The site on this target, a DUF1566 domain-containing protein from Rhizobacter sp., posed a mixed chemical problem. Its loops and short stretches of strand set aromatic rings and exposed backbone among acidic and basic side chains, so a binder had to cover the rings while accommodating opposite charges close together.

The target sequence was: MDDWSKSFLSLRTVRGHFDGGPWTASVDRWGGERHQAMQCLAQHASSEAATAAQIAKWMGPPEQRLRCPSVECTAFSATAGNTSEVWVYHWRGAHDRLGFVMTAGRVRAASWAYVGE

The starting design was an antibody Fv: VH: DVQLQESGPSLVKPSQTLSLTCSVTGDSITSDRWSWIRKFPGNRLEYMGFVLGDGKTRYNPSLKSRISITRDTSKNQYYLDLNSVTTEDTATYYCANRGLAYWGQGTLVTVSA VL: DIVLTQSPATLSVTPGNSVSLSCRASQSVDKKLHWYQQKSHESPRLLIKYASHLESGIPSRFSGSGSGTDFTLSINSVETEDFGMYFCQQSYKFPSTFGGGTKLEIK

This is the structural model for those sequences.
Amino acid sequence: MDDWSKSFLSLRTVRGHFDGGPWTASVDRWGGERHQAMQCLAQHASSEAATAAQIAKWMGPPEQRLRCPSVECTAFSATAGNTSEVWVYHWRGAHDRLGFVMTAGRVRAASWAYVGE
Amino acid sequence: DVQLQESGPSLVKPSQTLSLTCSVTGDSITSDRWSWIRKFPGNRLEYMGFVLGDGKTRYNPSLKSRISITRDTSKNQYYLDLNSVTTEDTATYYCANRGLAYWGQGTLVTVSA
Amino acid sequence: DIVLTQSPATLSVTPGNSVSLSCRASQSVDKKLHWYQQKSHESPRLLIKYASHLESGIPSRFSGSGSGTDFTLSINSVETEDFGMYFCQQSYKFPSTFGGGTKLEIK
Repeated sequence: MDDWSKSFLSLRTVRGHFDGGPWTASVDRWGGERHQAMQCLAQHASSEAATAAQIAKWMGPPEQRLRCPSVECTAFSATAGNTSEVWVYHWRGAHDRLGFVMTAGRVRAASWAYVGE
Repeated sequence: DVQLQESGPSLVKPSQTLSLTCSVTGDSITSDRWSWIRKFPGNRLEYMGFVLGDGKTRYNPSLKSRISITRDTSKNQYYLDLNSVTTEDTATYYCANRGLAYWGQGTLVTVSA
Repeated sequence: DIVLTQSPATLSVTPGNSVSLSCRASQSVDKKLHWYQQKSHESPRLLIKYASHLESGIPSRFSGSGSGTDFTLSINSVETEDFGMYFCQQSYKFPSTFGGGTKLEIK
């Protein structure tokens, strides 16, 4: 788990195509280092019912916290009542996003929203 | 460098299925998001949909259930099928990737009786 | 769908002069607005991504600005090779949408 966290946090600082920089395989490629790190962290967080503090430790602050219910939450299959929120981490700008569906401060599920261009 | 090339028939009759191939060289189709875009007469561009590196798809709701985007990873090709076409589907069709930075040359498909 | 309105529809310019092209979105697209050039019989060419970032290989006379709903593509000292169609595109909400285009033509 520490290896995926270190990889994500390091690659999160690299400006790829979707952040206005040049195409960079480690951050932009489907199945590349950043994508794999996020998928592994998502699977682990879901299986462990990770706390918000654990997610923040592994991945840093989210780009966005969505209050649910809302239209935005449906992109992450977060249709539960008003006690749910979604912590949103960007992979490639706001186009491809990982959402942690939170209930009472713990991950219930991790879900990807792929918007496309 | 990645190169994309569209191929398929240039003429399709109404009510038939429009089928196009995008041939990709220089990278694997499992390594990106692969898109179809079309340009109508009069310069209107429409984003049609995409297929992801794991095979998942997303389609413009304006195309309803008429569109299908598939791929063959062994041939490094991905495909567009558009069912039940009308003359309003006459357009130049493009394949594209890397956040729409790379485009094929486009292929004009005319739908007429 | 987010509607992008480009103006003017046609812009006539003498080579050497500078121009600005406008794109307005029906709702905020933050900075997720991109500019393309398309010449006759060619595919679209990405010029500017994320409102203001010049794509690799594009001449520095092209620049972009704006955020939210109002965006501008500027061409400093237009060259004869710059004539053609220009489109804006938003990638903020699916489906992605394009503006109707501005035709840049010789005066």

HC and LC mark the binder's heavy and light chains, each numbered sequentially rather than by an antibody convention. All structures and outcomes here were computed, and none was checked by experiment.

Trial 1 introduced HC L52G + LC Y92K into the starting design, and predicted binding improved greatly. HC L52, in CDR-H2, had rested against target W30 and Y114, whereas glycine only grazed W30. LC position 92, in CDR-L3, was at the fringe of target V115 as either tyrosine or lysine. Elsewhere, LC H53 gained a hydrogen bond to the backbone of target G20. Removing the leucine may have let the Fv settle differently, but the contacts did not explain so large a gain, and neither substitution could be credited alone. Both were carried into the running best.

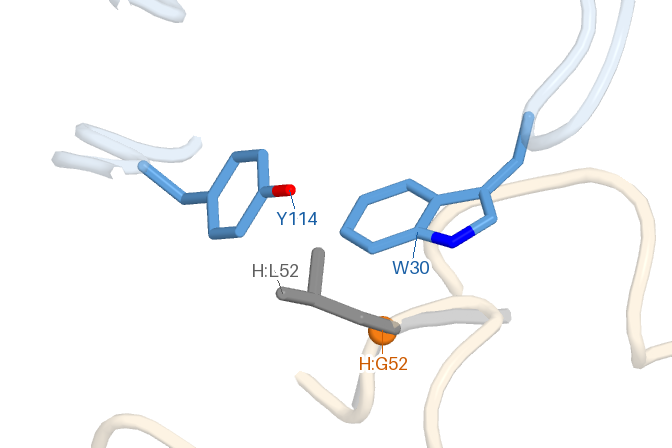
HC L52G is shown with target W30 and Y114, with the old side chain gray, the new one orange and target residues blue, as in all close-ups. Here and below, any dashes link polar atoms that lie close in one sampled model; only those that persist from model to model count as bonds in the text.

Trial 2, HC S31A in CDR-H1, left predicted binding essentially unchanged. Like serine, alanine lay against target R29 and kept the backbone-to-backbone hydrogen bond with target W30. That bond needs no side chain, which probably made the hydroxyl dispensable. The running best kept serine.

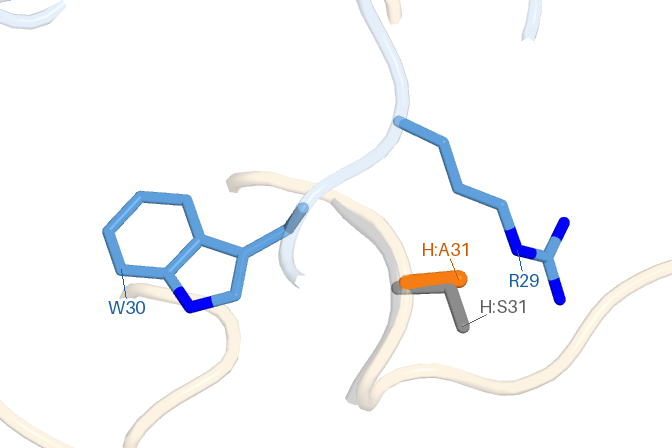
HC S31A is shown with target R29 and W30.

With HC R33E in trial 3, predicted binding was sharply reduced. This CDR-H1 arginine had formed salt bridges with target D96 and E117 and lain against W30, G116 and E117, although it was also near the like charge of target R92. The variant could not be placed reliably, so its contacts were unknown. Glutamate presumably faced repulsion from the two acids that outweighed any attraction to R92, and it was dropped.

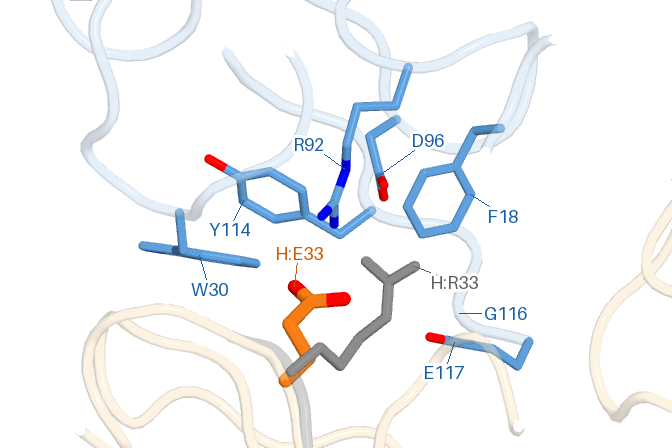
HC R33E, laid onto the earlier pose, is shown with target residues including R92, D96 and E117.

Trial 4 combined HC D27E + HC R58D and greatly reduced predicted binding. HC D27, in CDR-H1, had formed a salt bridge with target R29, while HC R58, in CDR-H2, had hydrogen-bonded to the backbone of target Y114 and V115. No dependable model of the complex emerged. Glutamate preserves the charge at 27, whereas aspartate cannot donate to backbone carbonyls as arginine does, so position 58 was the likelier but unproven cause. Neither substitution was kept.

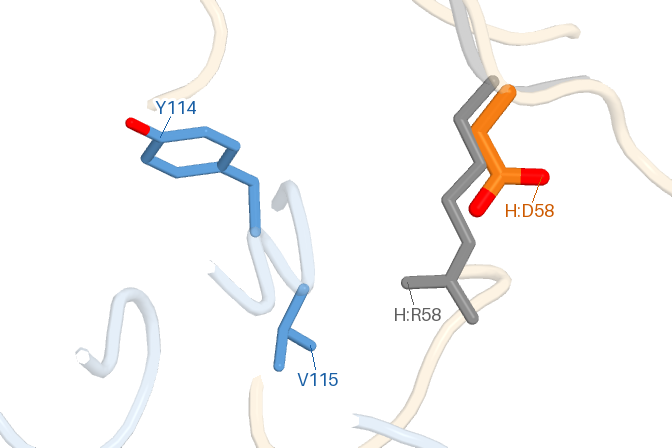
HC R58D, laid onto the earlier pose, is shown with target Y114 and V115.

Predicted binding fell steeply in trial 5, which tested HC R33D + LC S91D. Besides the salt bridges of HC R33, this pair disturbed a CDR-L3 serine that had hydrogen-bonded to target H95 and sat against target E117. The variant's position was uncertain. Both new carboxylates would have pointed toward acidic target residues, a plausible source of repulsion, and the pair was discarded.

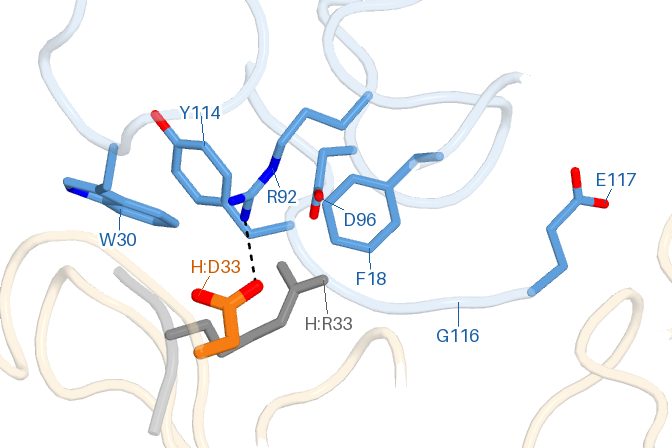
HC R33D is shown with target residues including R92, D96 and E117.

In trial 6, HC S31K reduced predicted binding by a wide margin and was not retained. Serine had sat against target R29 while its backbone bonded to target W30, and with lysine no pose could be trusted. Since alanine had been tolerated, the likely trouble was added length, a positive charge beside R29, or both.

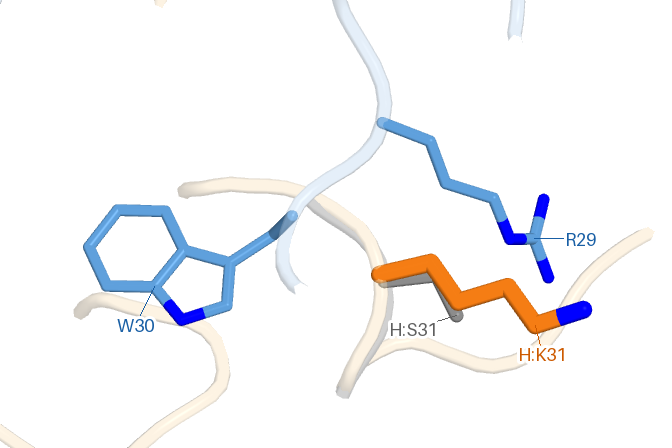
HC S31K, laid onto the earlier pose, is shown with target R29 and W30.

Trial 7 paired HC G99N + LC K49Q, and predicted binding was strongly reduced. HC G99, in CDR-H3, had lightly brushed target H17, F18 and E117. The framework residue LC K49 had lain along target H17 and G20, hydrogen-bonding to H17 and the backbone of G21. The variant found no convincing placement. Asparagine might have crowded the space beside glycine, or the shorter, neutral glutamine might have missed lysine's partners. The running best stayed as it was.

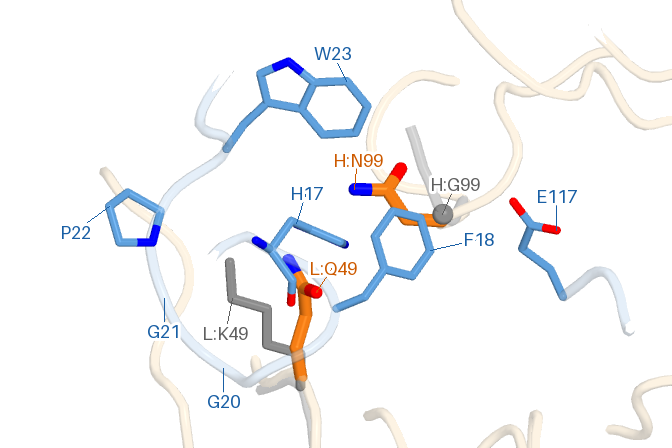
LC K49Q and HC G99N, laid onto the earlier pose, are shown with target residues including H17, F18, G20, G21 and E117.

HC R33W, in trial 8, brought a large reduction in predicted binding and left the pose unresolved. Tryptophan offered a broad surface near target W30, but it could not replace arginine's salt bridges to target D96 and E117. This suggested that avoiding a negative charge was not enough here, and arginine stayed.

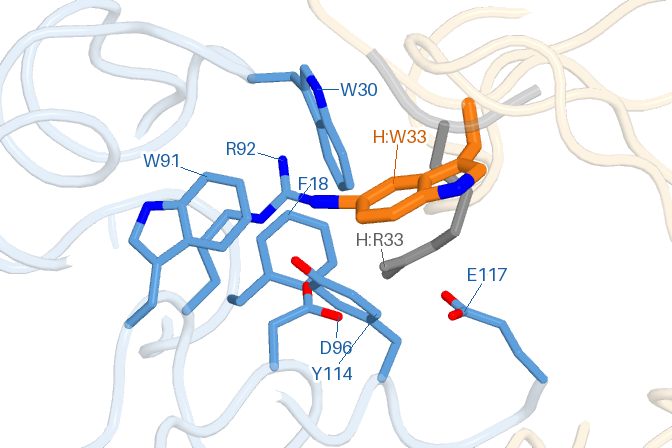
HC R33W is shown with target residues including W30, D96 and E117.

Trial 9 made the substitution LC K32E in CDR-L1, which improved predicted binding. Lysine had simply rested against target A94 and H95, whereas glutamate formed a hydrogen bond to H95. A carboxylate is a good acceptor for a histidine N–H, which probably contributed. Elsewhere, HC D32 gained a salt bridge with target R92 and HC F50 gained contact with target V115, while HC R33 lost its close packing with target E117 but kept the salt bridge. LC E32 joined the running best.

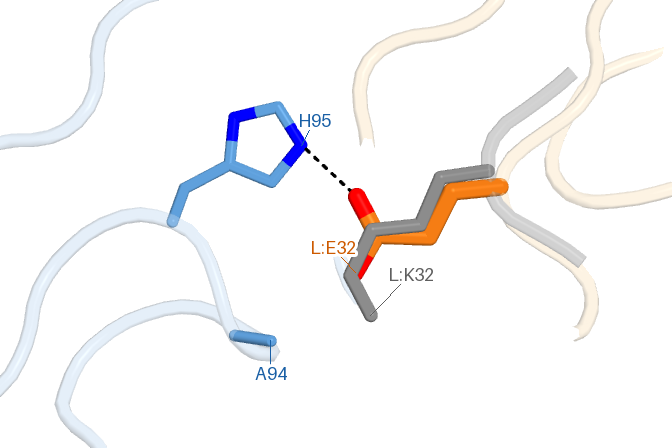
LC K32E is shown with target A94 and H95.

Trial 10 tested HC R33H + HC L100F, and predicted binding dropped markedly. Histidine lay against target W30 and Y114, giving up arginine's salt bridges to D96 and E117 and its hydrogen bond to the G116 backbone. In CDR-H3, leucine had sat against target E117, but phenylalanine hardly reached it. HC R98 traded its contacts with target H17 and W23 for F18 and a salt bridge with D96, near R92, and LC Q89 lost a hydrogen bond to the E117 backbone. The shift of HC R98 suggested that the acidic patch still drew a cation, though the rearrangement did not compensate. Both substitutions were set aside.

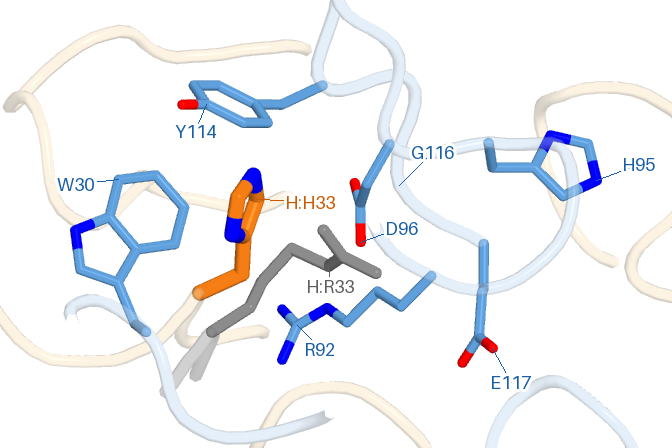
HC R33H is shown with target residues including W30, D96, Y114 and E117.

For HC D32V + HC R98L in trial 11, predicted binding was heavily reduced. HC D32, in CDR-H1, had formed a salt bridge with target R92, and HC R98, in CDR-H3, had a backbone hydrogen bond to target H17. Both had lain against target W23. No reliable pose was obtained. Aliphatic side chains might suit an indole, but valine could not pair with R92 and leucine lacked arginine's reach and charge. Either loss could have mattered, and neither substitution was adopted.

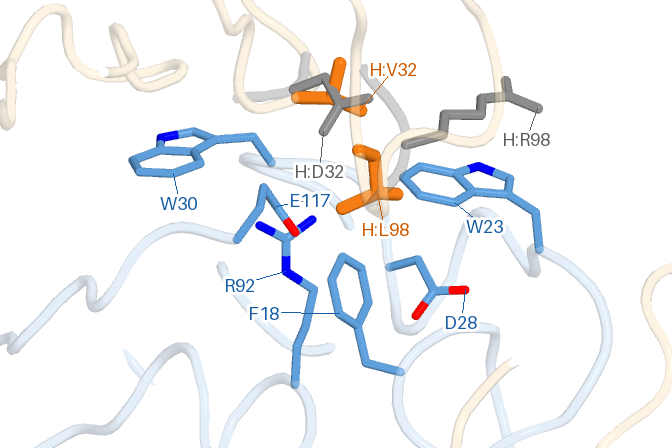
HC R98L and HC D32V, laid onto the earlier pose, are shown with target residues including W23 and R92.

Trial 12, HC R33M, also reduced predicted binding severely, with no credible placement. Methionine is long and flexible like arginine, but lacks the guanidinium that engaged target D96, E117 and the G116 backbone. Together with the other variants at this position, this pointed to a need for the charged, hydrogen-donating tip. Arginine was retained.

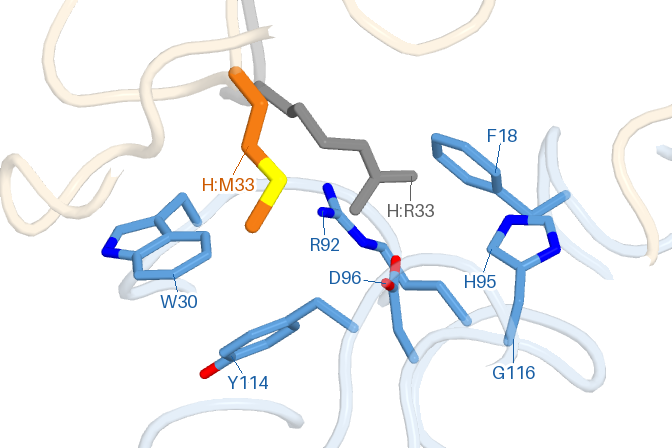
HC R33M is shown with target residues including R92, D96 and G116.

Trial 13 applied HC S31I + LC E32H, and predicted binding was much reduced. The variant's contacts could not be established. Branched isoleucine may have crowded target R29 and strained the backbone bond to target W30, while histidine replaced the carboxylate that had bonded to target H95. Their effects could not be separated, and both were dropped.

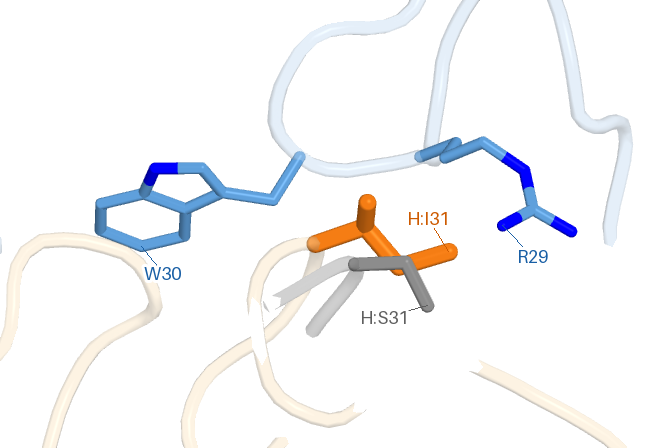
HC S31I, laid onto the earlier pose, is shown with target R29 and W30.

A large reduction in predicted binding followed HC R58Y + HC R98F in trial 14. HC R58 had hydrogen-bonded to the backbone of target V115, and HC R98 had engaged target H17 and W23. The modelled complex was too uncertain to interpret. Rigid, uncharged rings may have been unable to follow the paths of these flexible arginines, and the running best kept both original residues.

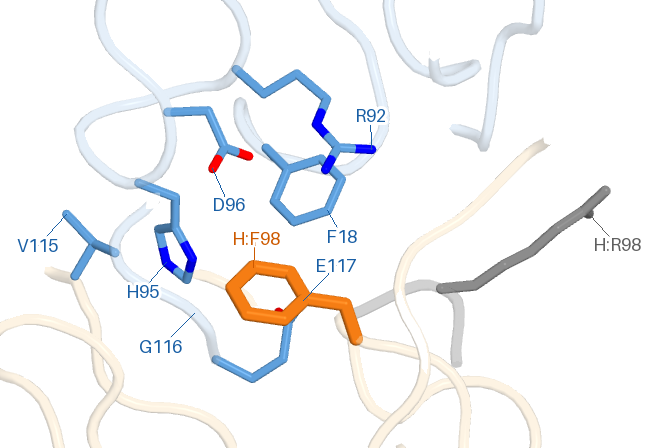
HC R98F is shown with target residues including F18, R92 and D96.

Trial 15, HC G52D + HC R98P, lowered predicted binding substantially. Aspartate made fuller contact with target W30 than glycine had. Proline still lay against target W23, but the backbone hydrogen bond to H17 disappeared. HC D32 gained contact with W30, LC Y50 gained a hydrogen bond to the backbone of target F18, and LC Q89 lost its bond to the E117 backbone. Proline has no backbone N–H and restricts loop shape, making it a plausible cause, although the new charge at 52 could also have hurt. The pair was not kept.

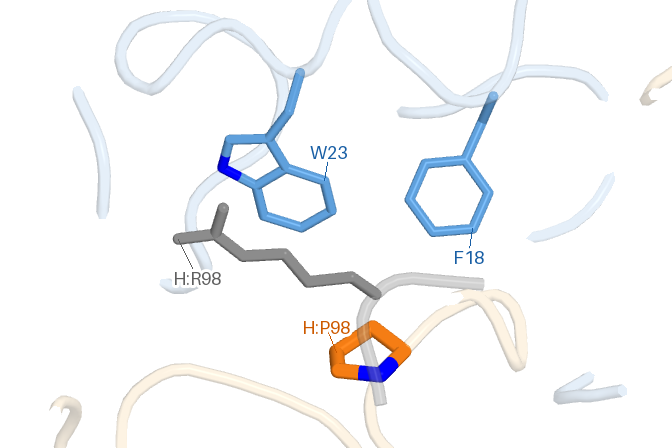
HC R98P is shown with target F18 and W23.

In trial 16, HC G53A + HC R58W left predicted binding far weaker, and the pose was in doubt. HC G53, in CDR-H2, had only skimmed target W30. Alanine may have constrained that loop, while bulky tryptophan probably could not reproduce arginine's bond to the backbone of target V115. Both were discarded. Every replacement of HC R58 had fared poorly, but always alongside another substitution.

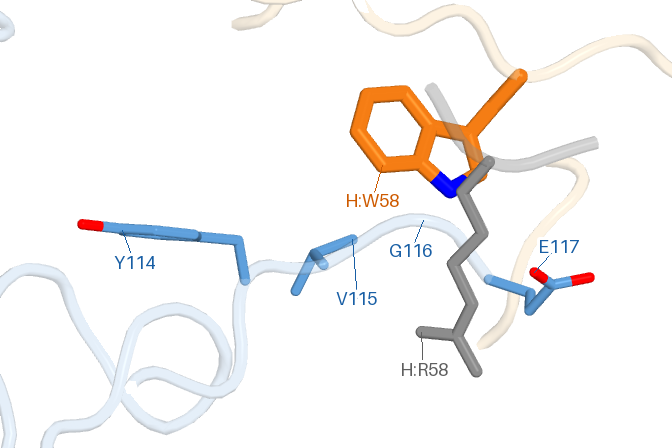
HC R58W is shown with target Y114, V115, G116 and E117.

Trial 17 introduced HC G52N, and predicted binding improved. Asparagine settled against target W30, which glycine had scarcely reached. The gain came even though LC Q89 lost its hydrogen bond to the backbone of target E117 and LC F94 lost contact with target V115. A compact, neutral amide may cover the indole without leucine's hydrophobic bulk or aspartate's charge, although neither of those comparisons was isolated. HC N52 entered the running best.

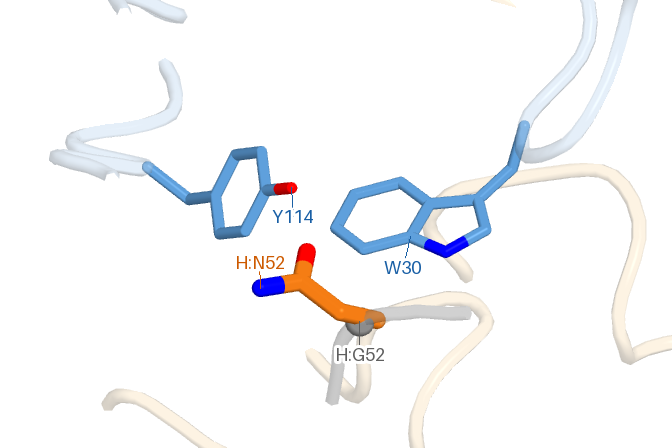
HC G52N is shown with target W30 and Y114.

After HC S31G + LC S52K in trial 18, predicted binding was about the same. Glycine lost the contact with target R29 but preserved the backbone hydrogen bond with target W30, consistent with that bond mattering more than the side chain. LC position 52, in CDR-L2, made no persistent target contact as either serine or lysine. Neither substitution was carried forward.

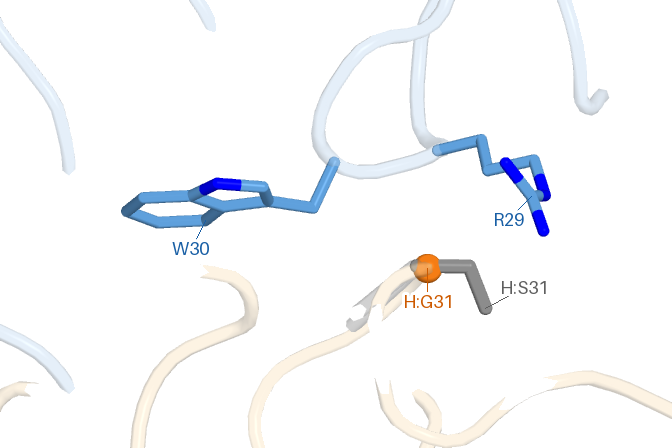
HC S31G is shown with target R29 and W30.

The overall best design came from trial 17 and differed from the start by HC L52N + LC K32E + LC Y92K. Its predicted binding was greatly improved over the start, and its interface was modelled with confidence.

Its sequence was: VH: DVQLQESGPSLVKPSQTLSLTCSVTGDSITSDRWSWIRKFPGNRLEYMGFVNGDGKTRYNPSLKSRISITRDTSKNQYYLDLNSVTTEDTATYYCANRGLAYWGQGTLVTVSA VL: DIVLTQSPATLSVTPGNSVSLSCRASQSVDKELHWYQQKSHESPRLLIKYASHLESGIPSRFSGSGSGTDFTLSINSVETEDFGMYFCQQSKKFPSTFGGGTKLEIK

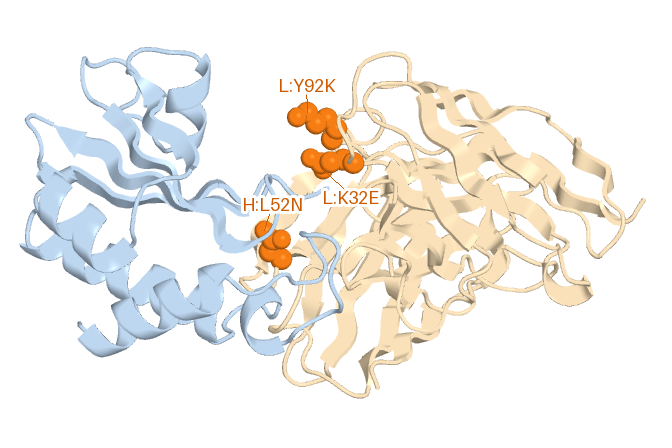
The final complex is shown with the target pale blue, the binder pale orange and the side chains that differ from the start as orange spheres.

The predictions favored a binder that met this target's charges and exposed backbone with well-placed polar groups. The clearest preference was for arginine at HC 33, facing target D96 and E117. Single substitutions also supported glutamate at LC 32 to bond with target H95, a neutral amide at HC 52 against target W30, and a small residue at HC 31, whose backbone paired with W30. LC K92 was carried along, but its own contribution remained unknown.

Less direct evidence, from paired substitutions, favored keeping HC D27 and HC D32 opposite target R29 and R92, HC R58 at the target V115 backbone, HC R98 against target H17 and W23, LC K49 along the target H17–G21 loop, and LC S91 beside target H95 and E117. The predictions argued against acidic or uncharged replacements at HC 33 and long or bulky residues at HC 31, and more tentatively against acids near target E117, proline at HC 98, and exchanging the interface arginines for hydrophobic side chains.